# Antibody Fv variants against cold shock protein CspA

The starting design is an antibody Fv that sits across the strands and neighbouring loops of cold shock protein CspA from Alphaproteobacteria. All structures and binding effects described here are computed, and none has been measured.

Target: MSSKQGIVKWFNPKKGYGFIQQDDDPENDMFVHVSSLQKANISVLNEGDKVSYEVEEENGRKSAINIKQI

Starting design: VH: QVQLVQSGAEVKKPGASVKVSCKASGYTFTYHTVNWVRQATGQGLEWMGWIIAHSGFTGYAQKFQGRVTMTRNTSISTAYMELSSLRSEDTAVYYCAREVHTENYWYIDYWGQGTTVTVSS VL: QSVLTQPPSVSAAPGQKVTISCSGSSSNFGSVYFSWYQQLPGTAPKLLIYDNNKRPSGIPDRFSGSKSGTSATLGITGLQTGDEADYYCGTFEDPNSAELVFGGGTKLTVL

This is the structural model for those sequences.
């Protein structure tokens, strides 16, 4: 399982979600939920942050997991 | 051309339920939150809640907690708001509204045309 | 409970200018960004100002917005009869929820 890289497009801390612009697929943003950030000990993401992540798919919906700020 | 097209007007009796639909087009539906707002005749805008289209997670205004259910169907880009145990005070125009984010904050940028719900005995 | 207070109505003659205030009841409004919405009679609201002072494409520059502390102000210059509408300020307010809060609305009459 290879890590992907992207740039945080935005993160809404009040609703606990955001999107990553994917380096390898810039036309399709990747959903990120605060639970994945909590598991990585990340309290907040900011627009423009560079990240690595893996993709989890559940019920046809993709989400970023194992997120690291880089 | 972002559009939010809502279902047609409804007339209901007290104690009934109503379900309003909001079909989105012109953008990627799952990238946004949808807010629901109502407005009684001659009154201001009253926020009811939001639904994150991607996850289906919701946040409801305390006033509506227990009577409102917001859902969506991502395969047809449609959000729904269902209000139960209707009273005459629920007579209003119901709007769906798209939430967007900037580098600074978030706000509503597009509104549906509104759905009139009339509750009368 | 946090509220946004607007004057119920304002009026001015064509060609004049008007301001509409929006006063936040809580210090939490000091950290938010305000939006303004225009509602023409019989229509849905339409975004007029976002991020306190920015106009979406298609909104003329005679509409302006500002924020000071916990309060926001909408300015309209060169008033036209087509500006008769209800105007609402709004924001997503912290601390306890991502709740959308609107002001009570201001009816603008151009006379």

Numbering is sequential along each chain, and binder residues are marked VH or VL. VH covers the target aromatics W10, Y17, F19, F31 and H33, while the third loops of VH and VL meet target K14 and K15.

## Step 1. VH position 32

The edit is H to K at position 32 in CDR-H1, where the histidine only grazes target Y17. The variant ranks worse than the start and is set aside. It yields no reliable pose, so contacts cannot explain the loss.

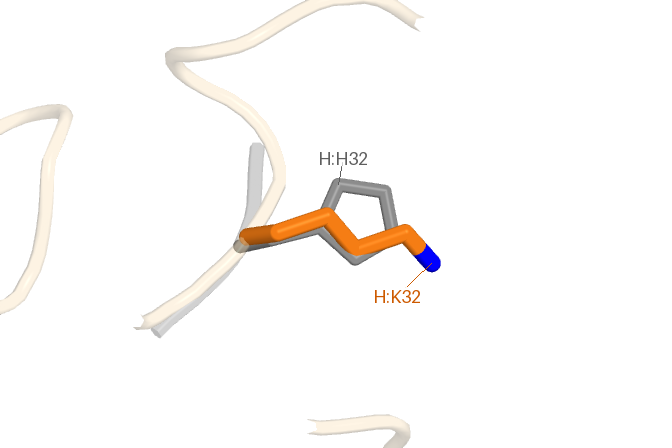
VH H to K at position 32, with the old side chain gray and the new one orange; target residues, blue in close-ups, are too distant to appear. Only one of the repeated predictions is pictured each time, with dashes for its possible hydrogen bonds; a bond that most other predictions lack is treated as absent in the text.

## Step 2. VH position 99

VH E99 in CDR-H3 forms a salt bridge with target K15, and the edit is E to D at position 99. The ranking is essentially unchanged, and glutamate stays. Aspartate keeps the bridge while a few other contacts shift, suggesting that either acid can serve this lysine.

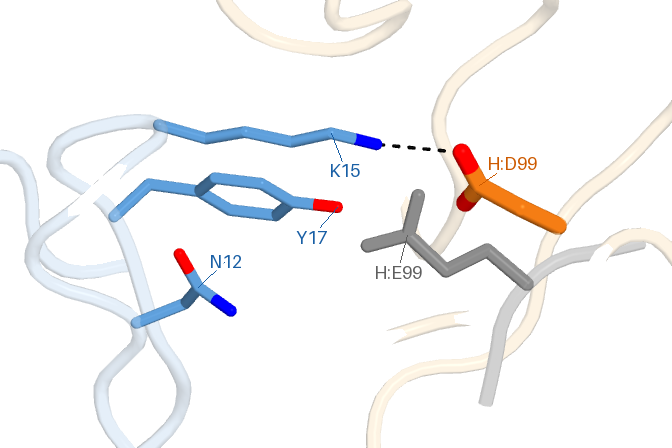
VH E to D at position 99, with target N12, K15 and Y17.

## Step 3. VH position 31

In CDR-H1, Y to D at position 31 replaces a tyrosine that rests against target F19 and D29 and hydrogen bonds to the latter's backbone. This variant ranks worse and is dropped. Its placement is uncertain, but losing the ring and bringing an acid toward target D29 are plausible costs.

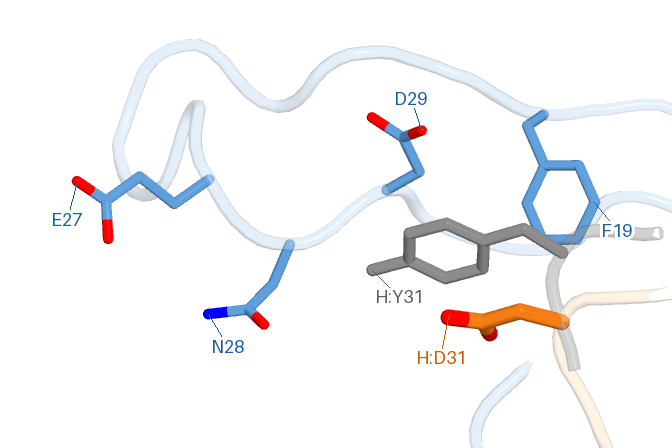
VH Y to D at position 31, with target F19, E27, N28 and D29.

## Step 4. VH position 31

The same tyrosine, beside target F19 and D29, receives the edit Y to I at position 31. The result ranks worse than the start, so tyrosine remains. No dependable pose emerges, though the outcome suggests that hydrophobicity alone cannot replace a ring bearing a hydroxyl.

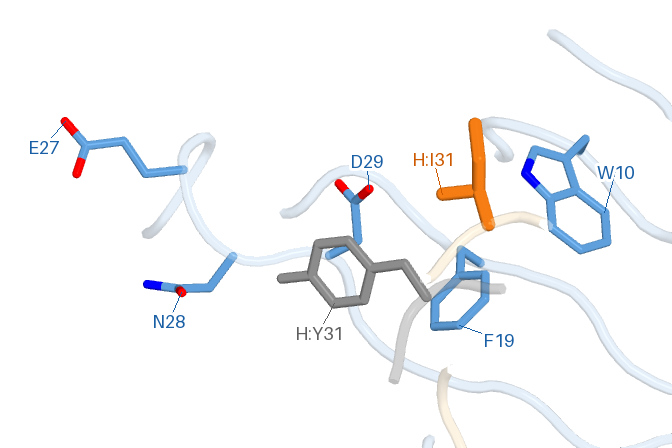
VH Y to I at position 31, with target W10, F19 and D29 among its neighbours.

## Step 5. VH position 103 and VL position 92

Two edits come together: E to Q at position 103 in CDR-H3 and F to P at position 92 in CDR-L3. The glutamate lies near the similarly charged target E47, and the phenylalanine brushes target K15. The pair ranks better and becomes the best design so far.

VH Q103 lies against target E47 and hydrogen bonds to the backbones of target F11 and E47. VL P92 makes no lasting contact, VL N96 gains one with target P13, and VL A98 leaves target K15. Trading charge repulsion for hydrogen bonds is a likely benefit, but this step does not separate the two edits.

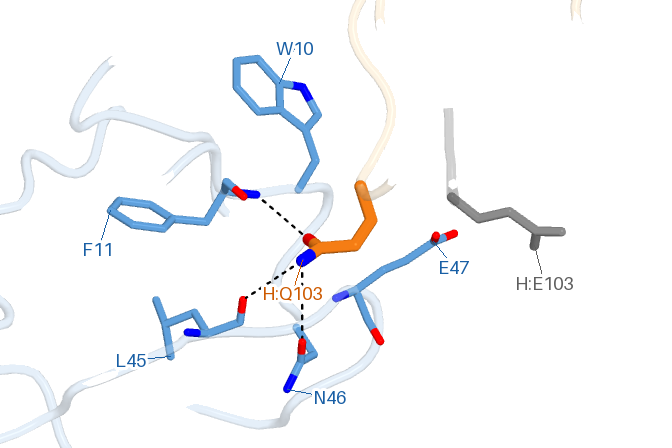
VH E to Q at position 103, with target W10, F11, L45, N46 and E47.

## Step 6. VH position 33

The edit T to A at position 33 removes a CDR-H1 hydroxyl that hydrogen bonds to target Y17. It ranks better and is carried forward. Alanine only skims target K15 and Y17, while VH E99 and H101 now hydrogen bond to that tyrosine and VH E99 settles against the lysine. The smaller residue may give CDR-H3 room to engage both.

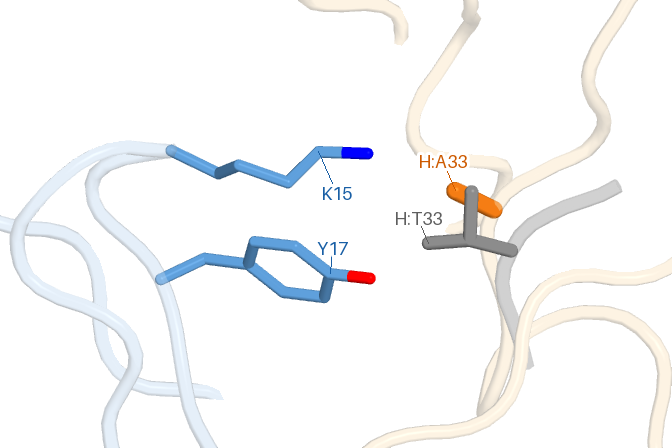
VH T to A at position 33, with target K15 and Y17.

## Step 7. VH position 101

VH H101 contacts target W10 and N12 and hydrogen bonds to target Y17. With the edit H to A at position 101, the design ranks better, making it the best so far.

Alanine retains only the contact with target W10, but new hydrogen bonds join the VH T102 backbone to target N12, VH Q103 to target N46, and the VL P95 backbone to target K14. Less bulk probably lets the surrounding loops seat more closely.

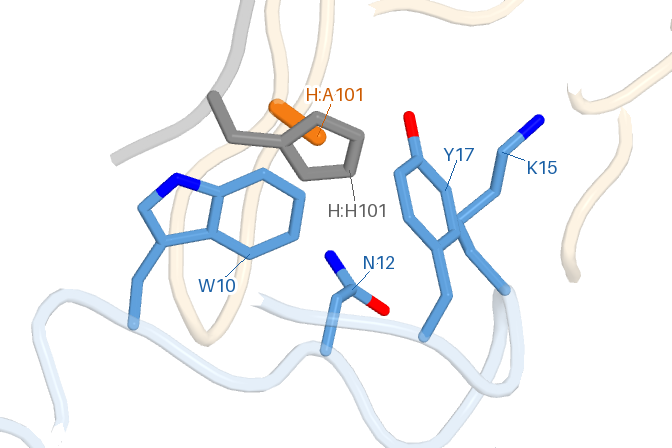
VH H to A at position 101, with target W10, N12, K15 and Y17.

## Step 8. VH position 33

The edit is A to R at position 33, where alanine lightly touches target Y17. The variant ranks far worse, and alanine stays. No trustworthy pose results. A long, positive side chain could crowd this site and repel target K15, consistent with the earlier preference for alanine over threonine.

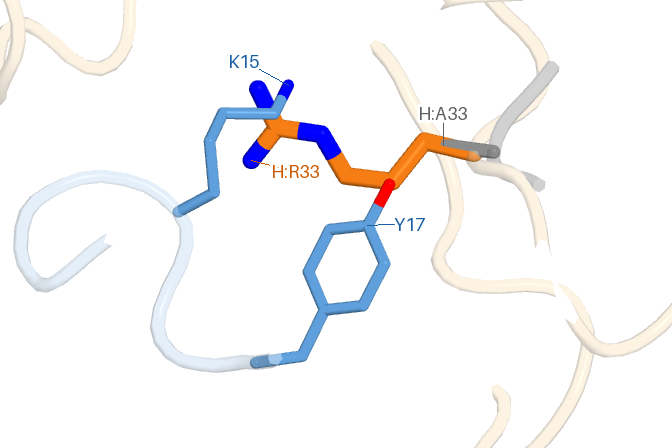
VH A to R at position 33, overlaid on the earlier design's pose, with target K15 and Y17.

## Step 9. VH position 104

In CDR-H3, N to S at position 104 shortens a residue in marginal contact with target N12 and K14. The variant ranks about level and is not adopted. Serine is just as loosely engaged, so this side chain seems to contribute little.

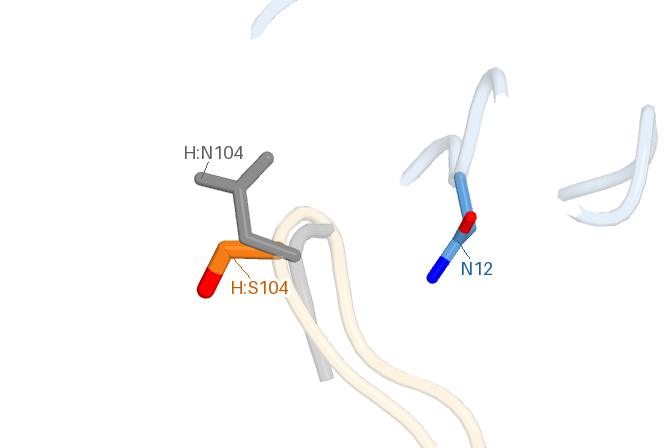
VH N to S at position 104, with target N12.

## Step 10. VL position 95

The backbone of VL P95 in CDR-L3 hydrogen bonds to target K14. The edit, P to D at position 95, ranks better and joins the best design so far. Aspartate has no persistent target contact, but VH W106 regains contact with target N12 and K14. The benefit may be indirect, through altered loop shape or added negative charge in the region of the target lysines.

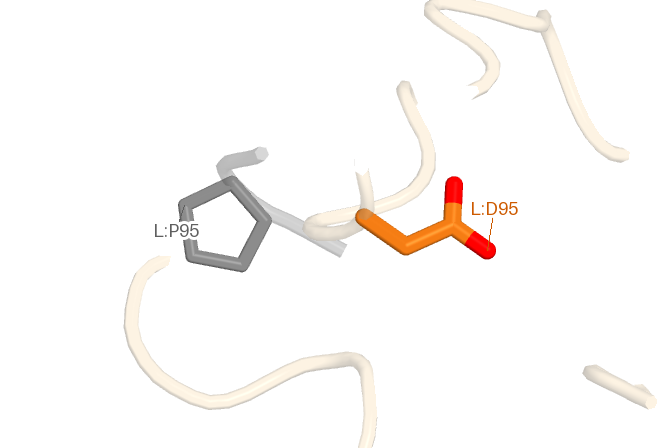
VL P to D at position 95, with the old binder overlaid on the new pose and no target residue near enough to draw.

## Step 11. VH positions 31 and 103

This step combines Y to W at position 31 with Q to L at position 103. The tyrosine contacts target F19 and D29, while the glutamine touches target F11 and hydrogen bonds to target N12, N46 and E47. Together the edits rank far worse, and neither is kept.

VH W31 meets target F19 and N28 but lacks the bond to target D29. VH L103 retains only its backbone bond to target N12. Lost polar contacts at either site could contribute.

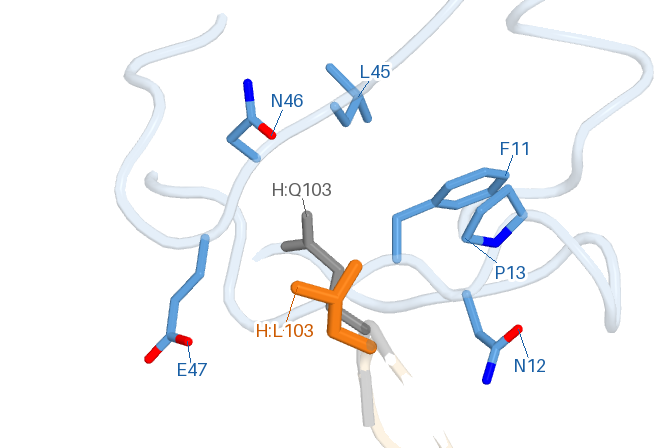
VH Q to L at position 103, with target residues including F11, N12, N46 and E47.

## Step 12. VH position 106

VH W106 in CDR-H3 lies across target N12, K14 and K15. Changing W to Q at position 106 gives a design that ranks far worse and is discarded. Glutamine hydrogen bonds to target N12, but the ring's packing disappears, as do hydrogen bonds from VH T74, E99 and Q103. The broad indole probably supports the lysines' hydrocarbon stems and steadies the wider interface.

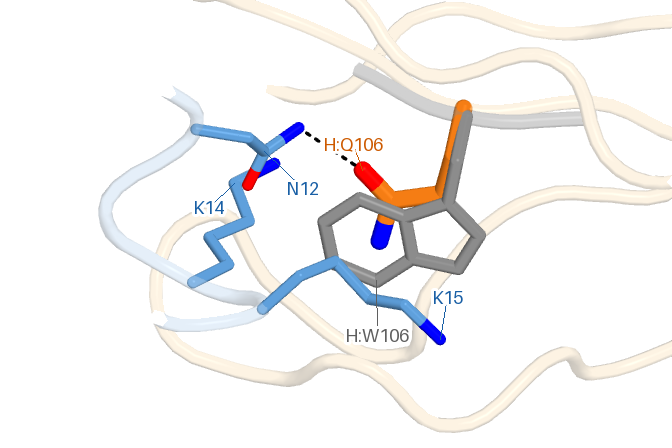
VH W to Q at position 106, with target N12, K14 and K15.

## Step 13. VH position 55

The edit is S to K at position 55 in CDR-H2, where serine sits against target F31. The two designs rank about the same, and serine remains. Lysine keeps that contact and adds salt bridges to target E56 and E58. The cost of ordering and desolvating a flexible side chain may offset them.

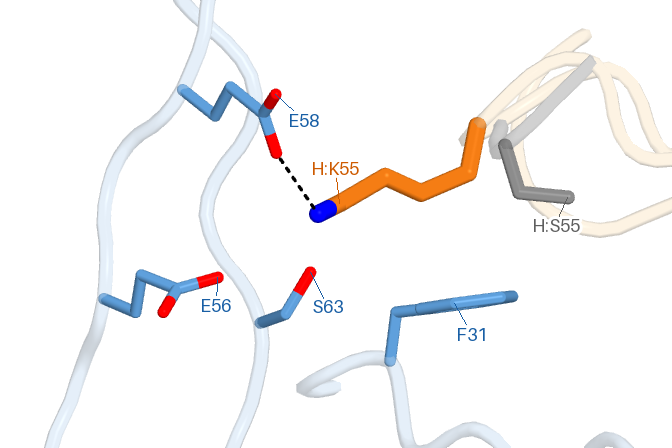
VH S to K at position 55, with target F31, E56, E58 and S63.

## Step 14. VH position 31

Here Y to W at position 31 is made alone, replacing the tyrosine against target F19 and D29. It ranks worse and is not retained. Tryptophan touches target F19, N28 and D29 without the backbone hydrogen bond, suggesting that both ring and hydroxyl matter. The drop is smaller than in step 11, implying that leucine at VH 103 adds a penalty there.

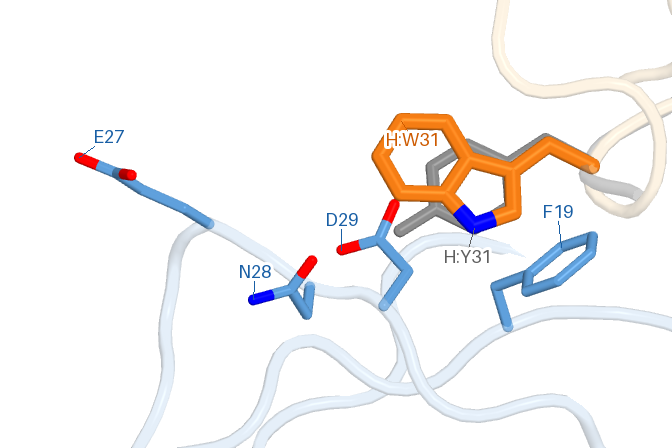
VH Y to W at position 31, with target F19, E27, N28 and D29.

## Step 15. VH position 99

VH E99 now pairs with target K15 and hydrogen bonds to target Y17. The edit E to Q at position 99 ranks far worse, leaving glutamate in place. Glutamine hydrogen bonds to both partners but cannot form the salt bridge. Since aspartate is tolerated in the starting design, negative charge appears to be the important feature.

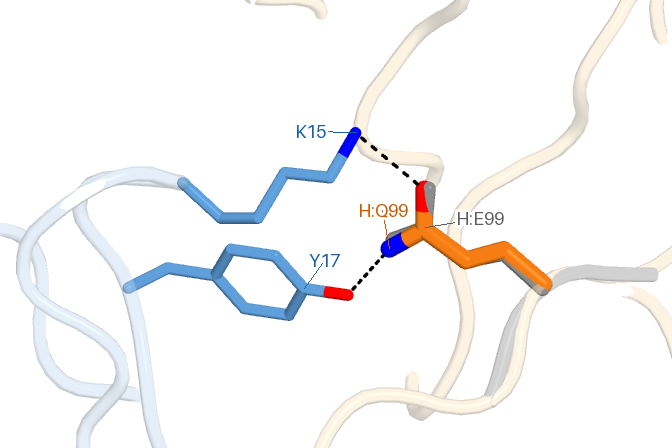
VH E to Q at position 99, with target K15 and Y17.

## The resulting design and target preferences

The overall best is the design from step 10, which ranks far better than the start and has a confidently predicted interface. It carries VH A33, A101 and Q103 with VL P92 and D95.

Final design: VH: QVQLVQSGAEVKKPGASVKVSCKASGYTFTYHAVNWVRQATGQGLEWMGWIIAHSGFTGYAQKFQGRVTMTRNTSISTAYMELSSLRSEDTAVYYCAREVATQNYWYIDYWGQGTTVTVSS VL: QSVLTQPPSVSAAPGQKVTISCSGSSSNFGSVYFSWYQQLPGTAPKLLIYDNNKRPSGIPDRFSGSKSGTSATLGITGLQTGDEADYYCGTPEDDNSAELVFGGGTKLTVL

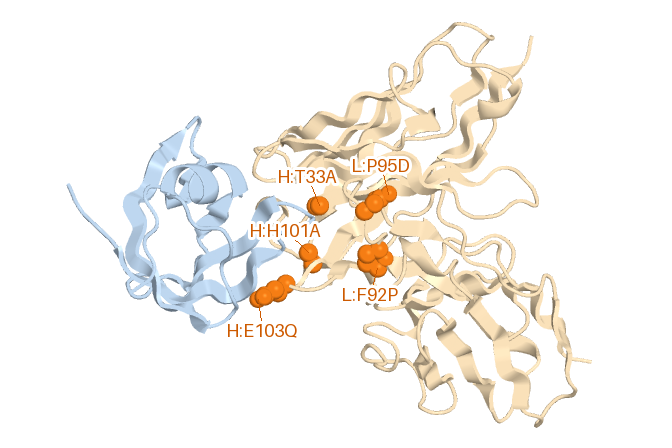
The whole final complex, with the target pale blue, the binder pale orange and side chains that differ from the start as orange spheres.

The predictions favor an acid at VH 99 for target K15, tryptophan at VH 106 across target N12, K14 and K15, and tyrosine at VH 31 against target F19 and D29. They also favor small side chains at VH 33 and 101, and aspartate over proline at VL 95. Neutral, polar glutamine appears to suit VH 103 beside target E47, although that evidence comes from paired edits. VH W50, I52, H54 and F57 add packing and VL D94 pairs with target K14, but these positions are untested.

Changes to avoid, on the same predictions, are neutralizing VH 99, replacing the aromatics at VH 31 and 106, and placing long, positive side chains at VH 32 or 33. Extra salt bridges from VH 55 bring no clear gain in predicted binding.